User: How does this minibinder sit on its target, the PIK helical domain of mouse phosphatidylinositol 3-kinase C2 domain-containing subunit gamma?

Target: RTDHEEPPRECLKHIAKLSQKKSPLLLSEEKRRYLWFYRLYCNNENSSLPLVLGSAPGWDEETVSEMHAILRRWTFSHPWEALGLLTSRFPDQDIREVAVQQLDTLLTDELLDCLPQLVQAVKFEWNLESPLVELLPRRPLQSIRVAHCLYWLLRDAQGEAYFKSWYQELLAALQFC

Starting design: PKFIKLGQLRDVLRKYLPKSTTNKIMKEFIDQFKIPNSDNSTMPAKPFVRQLILLVFEYYSGPNLEKVIEGLKKLAQ

Predicted starting complex, target first:
Amino acid sequence: RTDHEEPPRECLKHIAKLSQKKSPLLLSEEKRRYLWFYRLYCNNENSSLPLVLGSAPGWDEETVSEMHAILRRWTFSHPWEALGLLTSRFPDQDIREVAVQQLDTLLTDELLDCLPQLVQAVKFEWNLESPLVELLPRRPLQSIRVAHCLYWLLRDAQGEAYFKSWYQELLAALQFC
Amino acid sequence: PKFIKLGQLRDVLRKYLPKSTTNKIMKEFIDQFKIPNSDNSTMPAKPFVRQLILLVFEYYSGPNLEKVIEGLKKLAQ
Repeated sequence: RTDHEEPPRECLKHIAKLSQKKSPLLLSEEKRRYLWFYRLYCNNENSSLPLVLGSAPGWDEETVSEMHAILRRWTFSHPWEALGLLTSRFPDQDIREVAVQQLDTLLTDELLDCLPQLVQAVKFEWNLESPLVELLPRRPLQSIRVAHCLYWLLRDAQGEAYFKSWYQELLAALQFC
Repeated sequence: PKFIKLGQLRDVLRKYLPKSTTNKIMKEFIDQFKIPNSDNSTMPAKPFVRQLILLVFEYYSGPNLEKVIEGLKKLAQ
């Protein structure tokens, strides 16, 4: 018998309570350490992937490898749960790729609800060849409602000076669809 | 993927930016990504250099902007 026994029921209740938070940035360091320590017992029923990955103690190679292992075995209850992985907290391309794969399965109405956040998330990408940047022109080909909403969101986003050229390129790609 | 040290990033900023500006940028960078505040802390080079460049744009518009950006890009290569 090892000291790595299953956590008690109170621990599992605590994981679920901590996971009611909207953002990993809202957790204290003590609560983050708790979630990371019990990361193998976190799943789509008691937590969320953005919270578990956001609880990681850093970005060194060993920690990134463990984050990727969690990412690979995670089962999403609903694709929209991956939206939190596209924030500025997660610049890692493997994490963002999985998030985009999940979000690509959204129904049109669900995608429209997330679209403003997806447009803002473009500025957290490391270049214009990322999965998110490739997703945004593709889905409008399947729905005029998505294309219309995206057009106005991109028009508004061009007001941010540094990212103006990126949003202009996305807008151009949309217009030639 | 290539990993880089926090101290390498700080050194590039200190070379080209005022000390107070460097400290502000590095504090915000560390807090945003929950990086342990040690010069030996490591992170994947390309995505984190990209994020640091965005923070430089937010806090610095002086004459060394292009030089600090190029120095950071060289670290990520």

Expert: Binder Phe33, Pro44 and Phe48 cover a patch around target Trp59 and Pro91, while the binder's third helix reaches target Trp126. All structures and outcomes here are computed predictions, unverified by measurement.

User: What does Pro44Val+Phe48Leu+Phe57Leu do to the binder?

Expert: Pro44 rests on target Trp59 and Val64, Phe48 on Trp59 and Pro91, and Phe57 has no regular partner. This mutant is predicted to impair binding greatly. No reliable placement emerges, perhaps because the two rings shape the fit around Trp59.

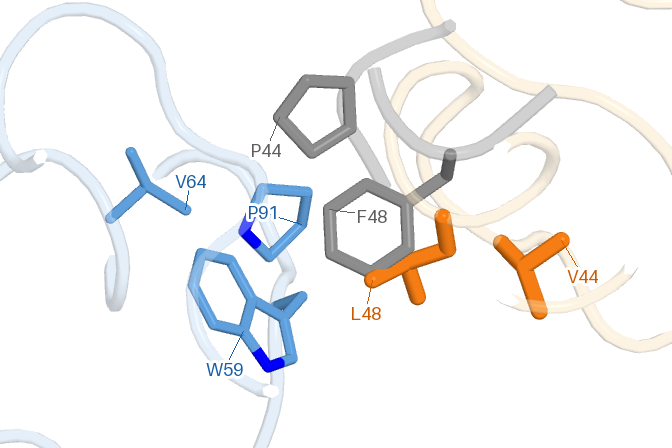
Phe48Leu and Pro44Val, with old side chains gray, new ones orange, and target Trp59, Val64 and Pro91 blue. Throughout, dashed lines are the polar contacts of just the one model drawn; the text counts only contacts that most of the models share.

User: And Ile35Trp+Thr42Asn+Phe57Ile?

Expert: Ile35 grazes target Trp59, Thr42 pairs backbones with target Asp60, and Phe57 is unengaged. The calculation disfavors the mutant. The new side chains meet target Trp59, Asp60 and Tyr162 respectively, but binder Phe33 loses its backbone hydrogen bond to Trp59, which may outweigh those gains.

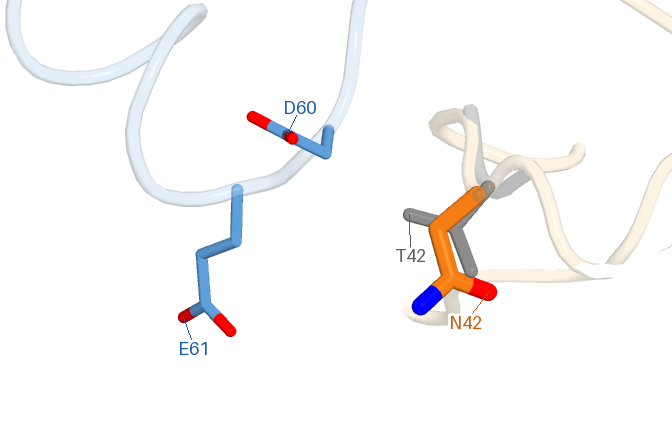
Thr42Asn beside target Asp60 and Glu61.

User: What about Phe3Trp?

Expert: Phe3, on the first strand, lies against target Asp60 and Glu61. Predicted binding is about unchanged. The larger ring also reaches target Val64, but losses elsewhere, including binder Gln32's hydrogen bond to target Ser88, may cancel the benefit.

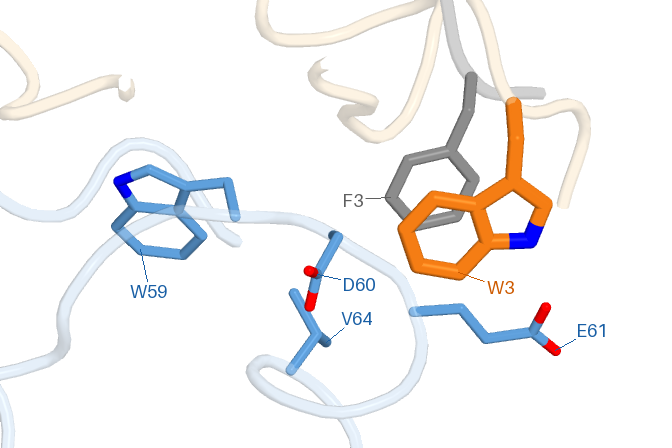
Phe3Trp with target Trp59, Asp60, Glu61 and Val64.

User: And Thr42Lys?

Expert: Thr42 bonds the second strand to the backbone of target Asp60. The replacement is computed to be unfavorable. That bond survives and lysine leans on Asp60, so the contacts offer no explanation. Possibly the strand prefers a beta-branched residue, which neither lysine nor asparagine is.

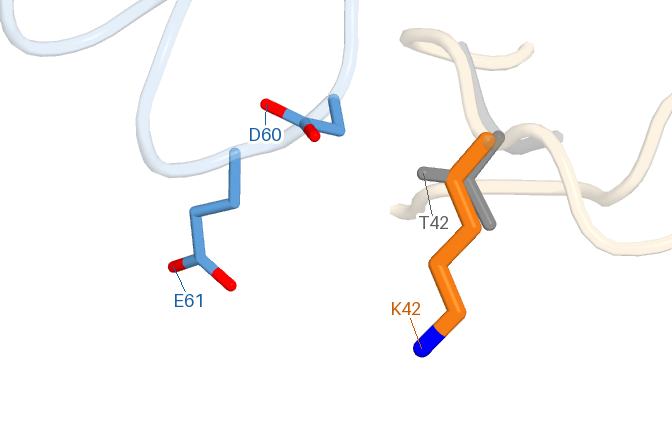
Thr42Lys beside target Asp60 and Glu61.

User: How does Phe33Asn+Phe48Glu+Gln51Leu fare?

Expert: All three original residues touch target Pro91. Phe33 also makes backbone hydrogen bonds with target Trp59 and Arg89, Phe48 covers Trp59, and Gln51 bonds to the backbone of target Phe124. The mutant is strongly disfavored, with no dependable docking. Polar groups probably suit this hydrophobic patch poorly, and leucine cannot supply glutamine's bond, but the effects are inseparable.

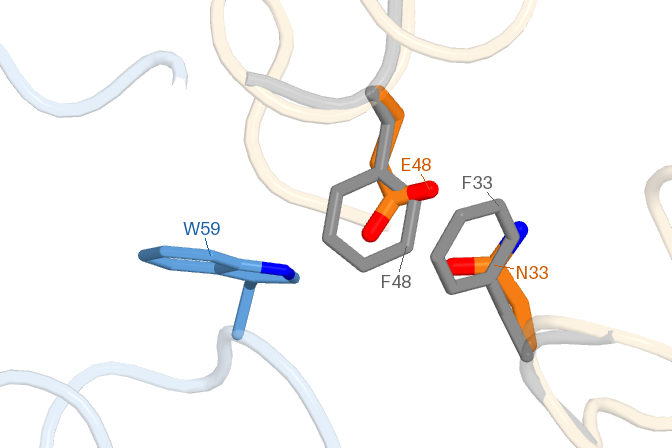
Phe33Asn and Phe48Glu near target Trp59, with the old binder overlaid on the new pose.

User: And Ile53Val?

Expert: Ile53, in the third helix, has no consistent target contact. The calculation is essentially indifferent. Valine has none either, so the missing methyl group seems to matter little.

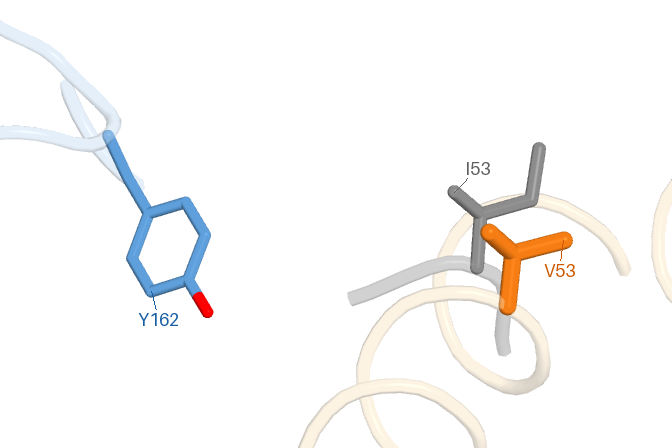
Ile53Val with target Tyr162.

User: What about Lys34Trp?

Expert: Lys34, in a loop, lies along target Arg32 and Arg89. The replacement is computed to be roughly neutral. Tryptophan keeps both partners and adds target Pro24 and Gly54, while binder Arg50 leaves target Trp126, perhaps an even trade.

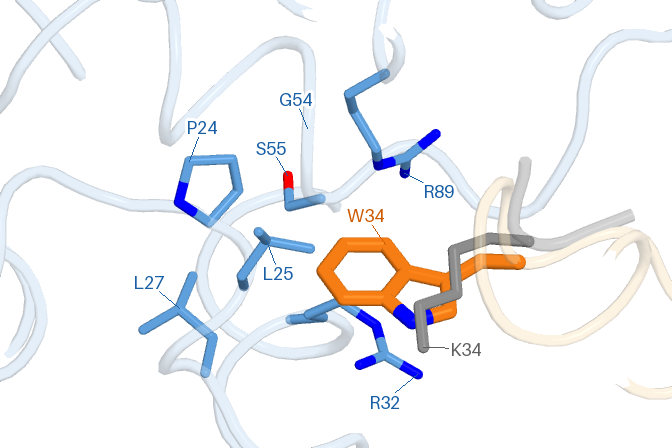
Lys34Trp among target Pro24, Arg32, Gly54 and Arg89.

User: And Lys34Met+Pro44Ile+Gln51Ala?

Expert: Lys34 meets those target arginines, Pro44 touches target Trp59 and Val64, and Gln51 holds target Pro91 and Phe124. The mutant is predicted to impair binding severely. Its position becomes uncertain, plausibly through loss of the proline's shape or the glutamine's hydrogen bond.

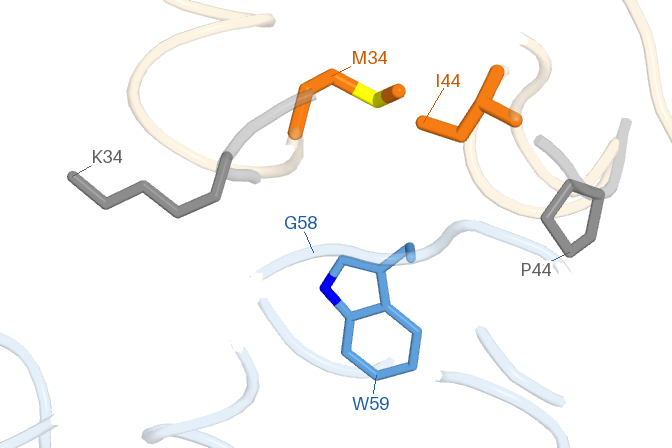
Lys34Met and Pro44Ile near target Gly58 and Trp59, with the old binder overlaid on the new pose.

User: What does Gln32Arg+Ser41Glu+Ala76Ile do?

Expert: Gln32, in the second helix, hydrogen-bonds to target Ser88, while Ser41 in a loop and Ala76 in the fourth helix lack steady partners. The mutant is predicted to improve binding and succeeds the start as the best design so far. The binder's new Arg32 rests on Ser88, Glu41 sits near the like-charged target Asp60, and Ile76 stays unengaged. These contacts do not explain the gain, and no single replacement can be credited.

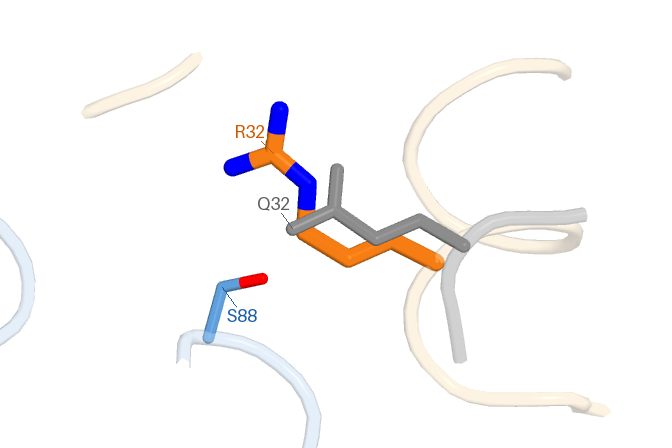
Gln32Arg beside target Ser88.

User: What if Glu58Lys is added?

Expert: Glu58, in the third helix, only brushes target Tyr162. The calculation favors the replacement, making this the best design so far. Lysine's contact is equally faint, so the reason may be longer-range electrostatics, since the target site includes several acidic residues.

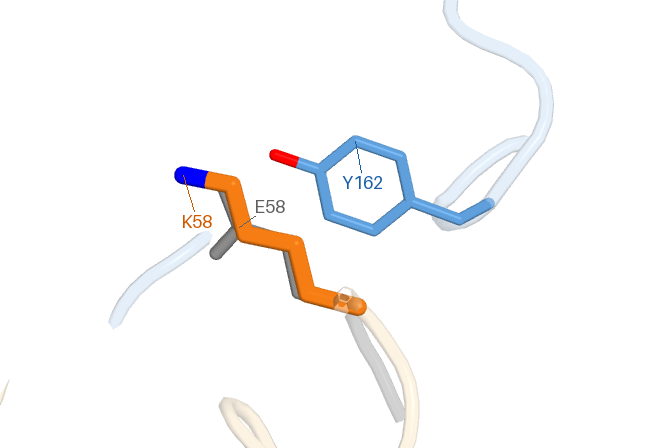
Glu58Lys near target Tyr162.

User: And Lys34Ile?

Expert: Lys34 still lies on target Arg32 and Arg89, close to the former's positive charge. Predicted binding hardly moves, so lysine stays. Isoleucine keeps both contacts without the repulsion, but binder Gln51 loses its bond to target Phe124, possibly offsetting the relief.

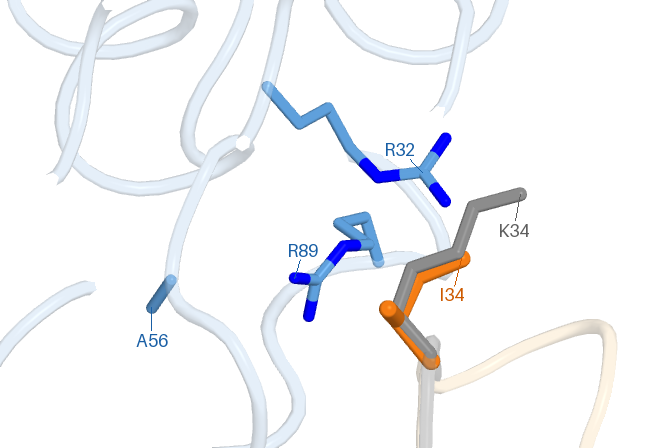
Lys34Ile with target Arg32, Ala56 and Arg89.

User: What about Gln51Lys?

Expert: Gln51 sits on target Pro91 and bonds to the Phe124 backbone. The replacement is computed to be highly unfavorable, leaving no trustworthy arrangement. This single change suggests that the spot suits a neutral amide far better than a long, charged side chain.

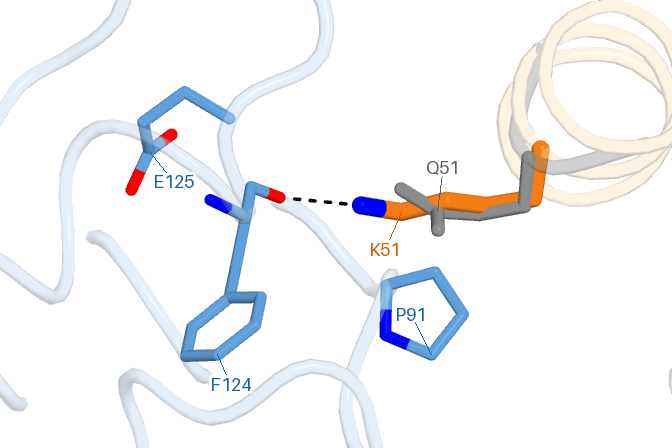
Gln51Lys with target Pro91, Phe124 and Glu125.

User: And Arg50Phe?

Expert: Arg50, in the third helix, lies against target Trp126. The replacement is predicted to impair binding. Phenylalanine keeps Trp126 and adds target Trp166, but binder Pro44 loses target Trp59 and binder Ile53 loses Trp126. The ring may shift the binder at the expense of other contacts.

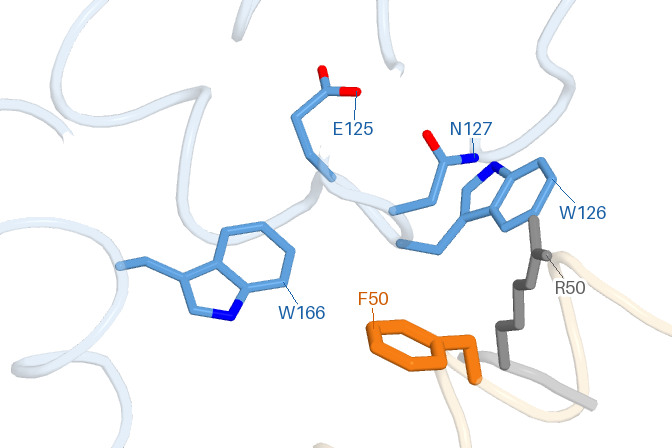
Arg50Phe near target Trp126 and Trp166.

User: How does Phe57Lys fare?

Expert: Phe57, further along that helix, has no lasting target contact. The replacement is computed to be favorable and joins the best design so far. Lysine merely skims target Tyr162, while binder Arg32 and Ile53 lose contacts, so packing does not explain it. An exposed position may prefer a polar residue, or positive charge may help.

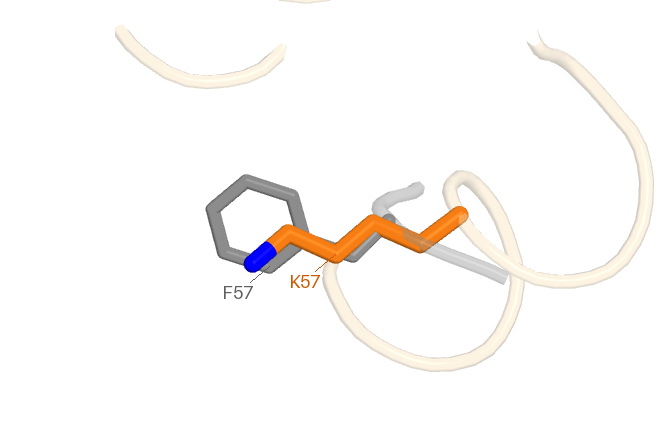
Phe57Lys, with no target residue near enough to draw.

User: And Met43Ile+Arg50Phe+Gln51His?

Expert: Met43 grazes target Trp59. Arg50 now touches target Trp126 and Trp166 and bonds to the Trp126 backbone, while Gln51 holds target Pro91 and Phe124. The mutant is computed to be about neutral and is not kept. Ile43 settles on Trp59, Phe50 on Trp126, and His51 on Pro91 and Trp126. Added packing may compensate for the lost hydrogen bonds.

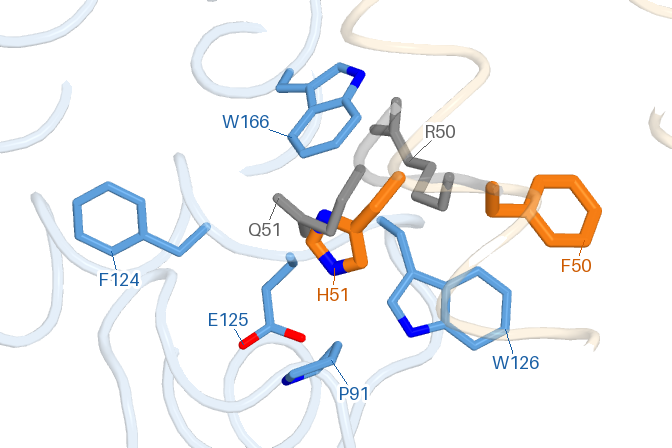
Gln51His and Arg50Phe with target Pro91, Phe124, Trp126 and Trp166.

User: What about Lys34Gly+Arg50Gln+Leu54Tyr?

Expert: Lys34 meets target Arg32 and Arg89, Arg50 engages target Trp126 and Trp166, and Leu54 just reaches target Lys123. Predicted binding stays much the same, and the mutant is not carried forward. Gly34 retains only glancing contacts, Gln50 touches Trp126 and bonds to the backbones of target Glu125 and Trp126, and Tyr54 meets target Tyr162 and Phe163. Gains along the helix may balance losses in the loop.

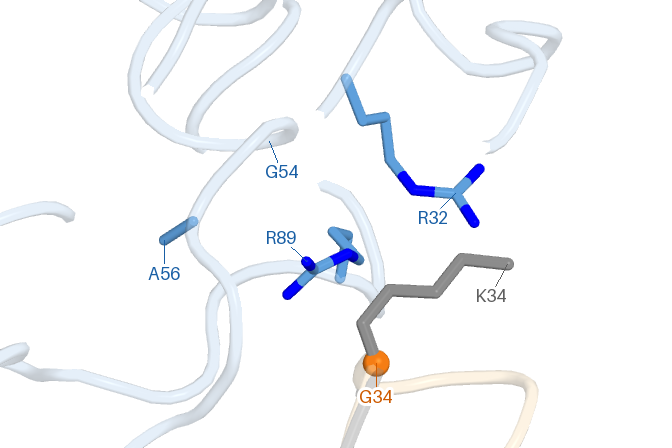
Lys34Gly with target Arg32, Gly54, Ala56 and Arg89.

User: Which design is best overall, and what does this target want?

Expert: The best carries Gln32Arg+Ser41Glu+Phe57Lys+Glu58Lys+Ala76Ile. It is strongly favored over the start, with a confidently modelled interface.

Final design: PKFIKLGQLRDVLRKYLPKSTTNKIMKEFIDRFKIPNSDNETMPAKPFVRQLILLVKKYYSGPNLEKVIEGLKKLIQ

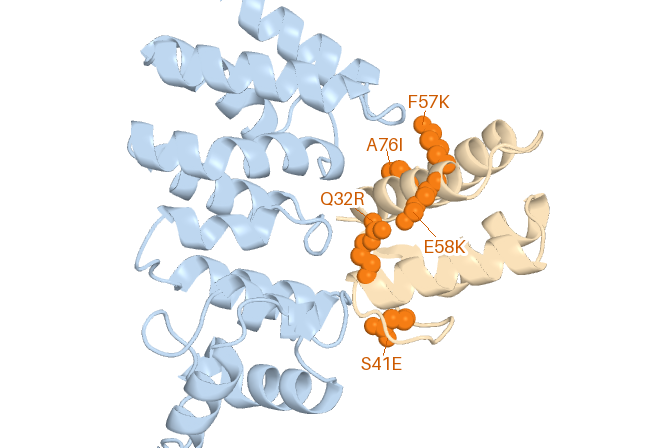
The final complex, with the target pale blue, the binder pale orange, and side chains that differ from the start as orange spheres.

The predictions favor keeping a hydrophobic center, with the binder's aromatic Phe33 and Phe48 and compact Pro44 and Pro47 over target Trp59, Val64 and Pro91. Around it, they favor threonine at binder position 42 for backbone pairing with target Asp60, glutamine at 51 for the target Phe124 backbone, and a hydrogen-bond donor such as arginine at 50 against target Trp126. At the rim, lysine is preferred at binder positions 57 and 58 despite scant contact, while positions 3, 34 and 53 tolerate the single replacements tried.

The predictions argue against lysine at 42 or 51, phenylalanine alone at 50, and replacing several central residues at once. Extra bulk brings no expected benefit when its new contacts come at the cost of existing ones.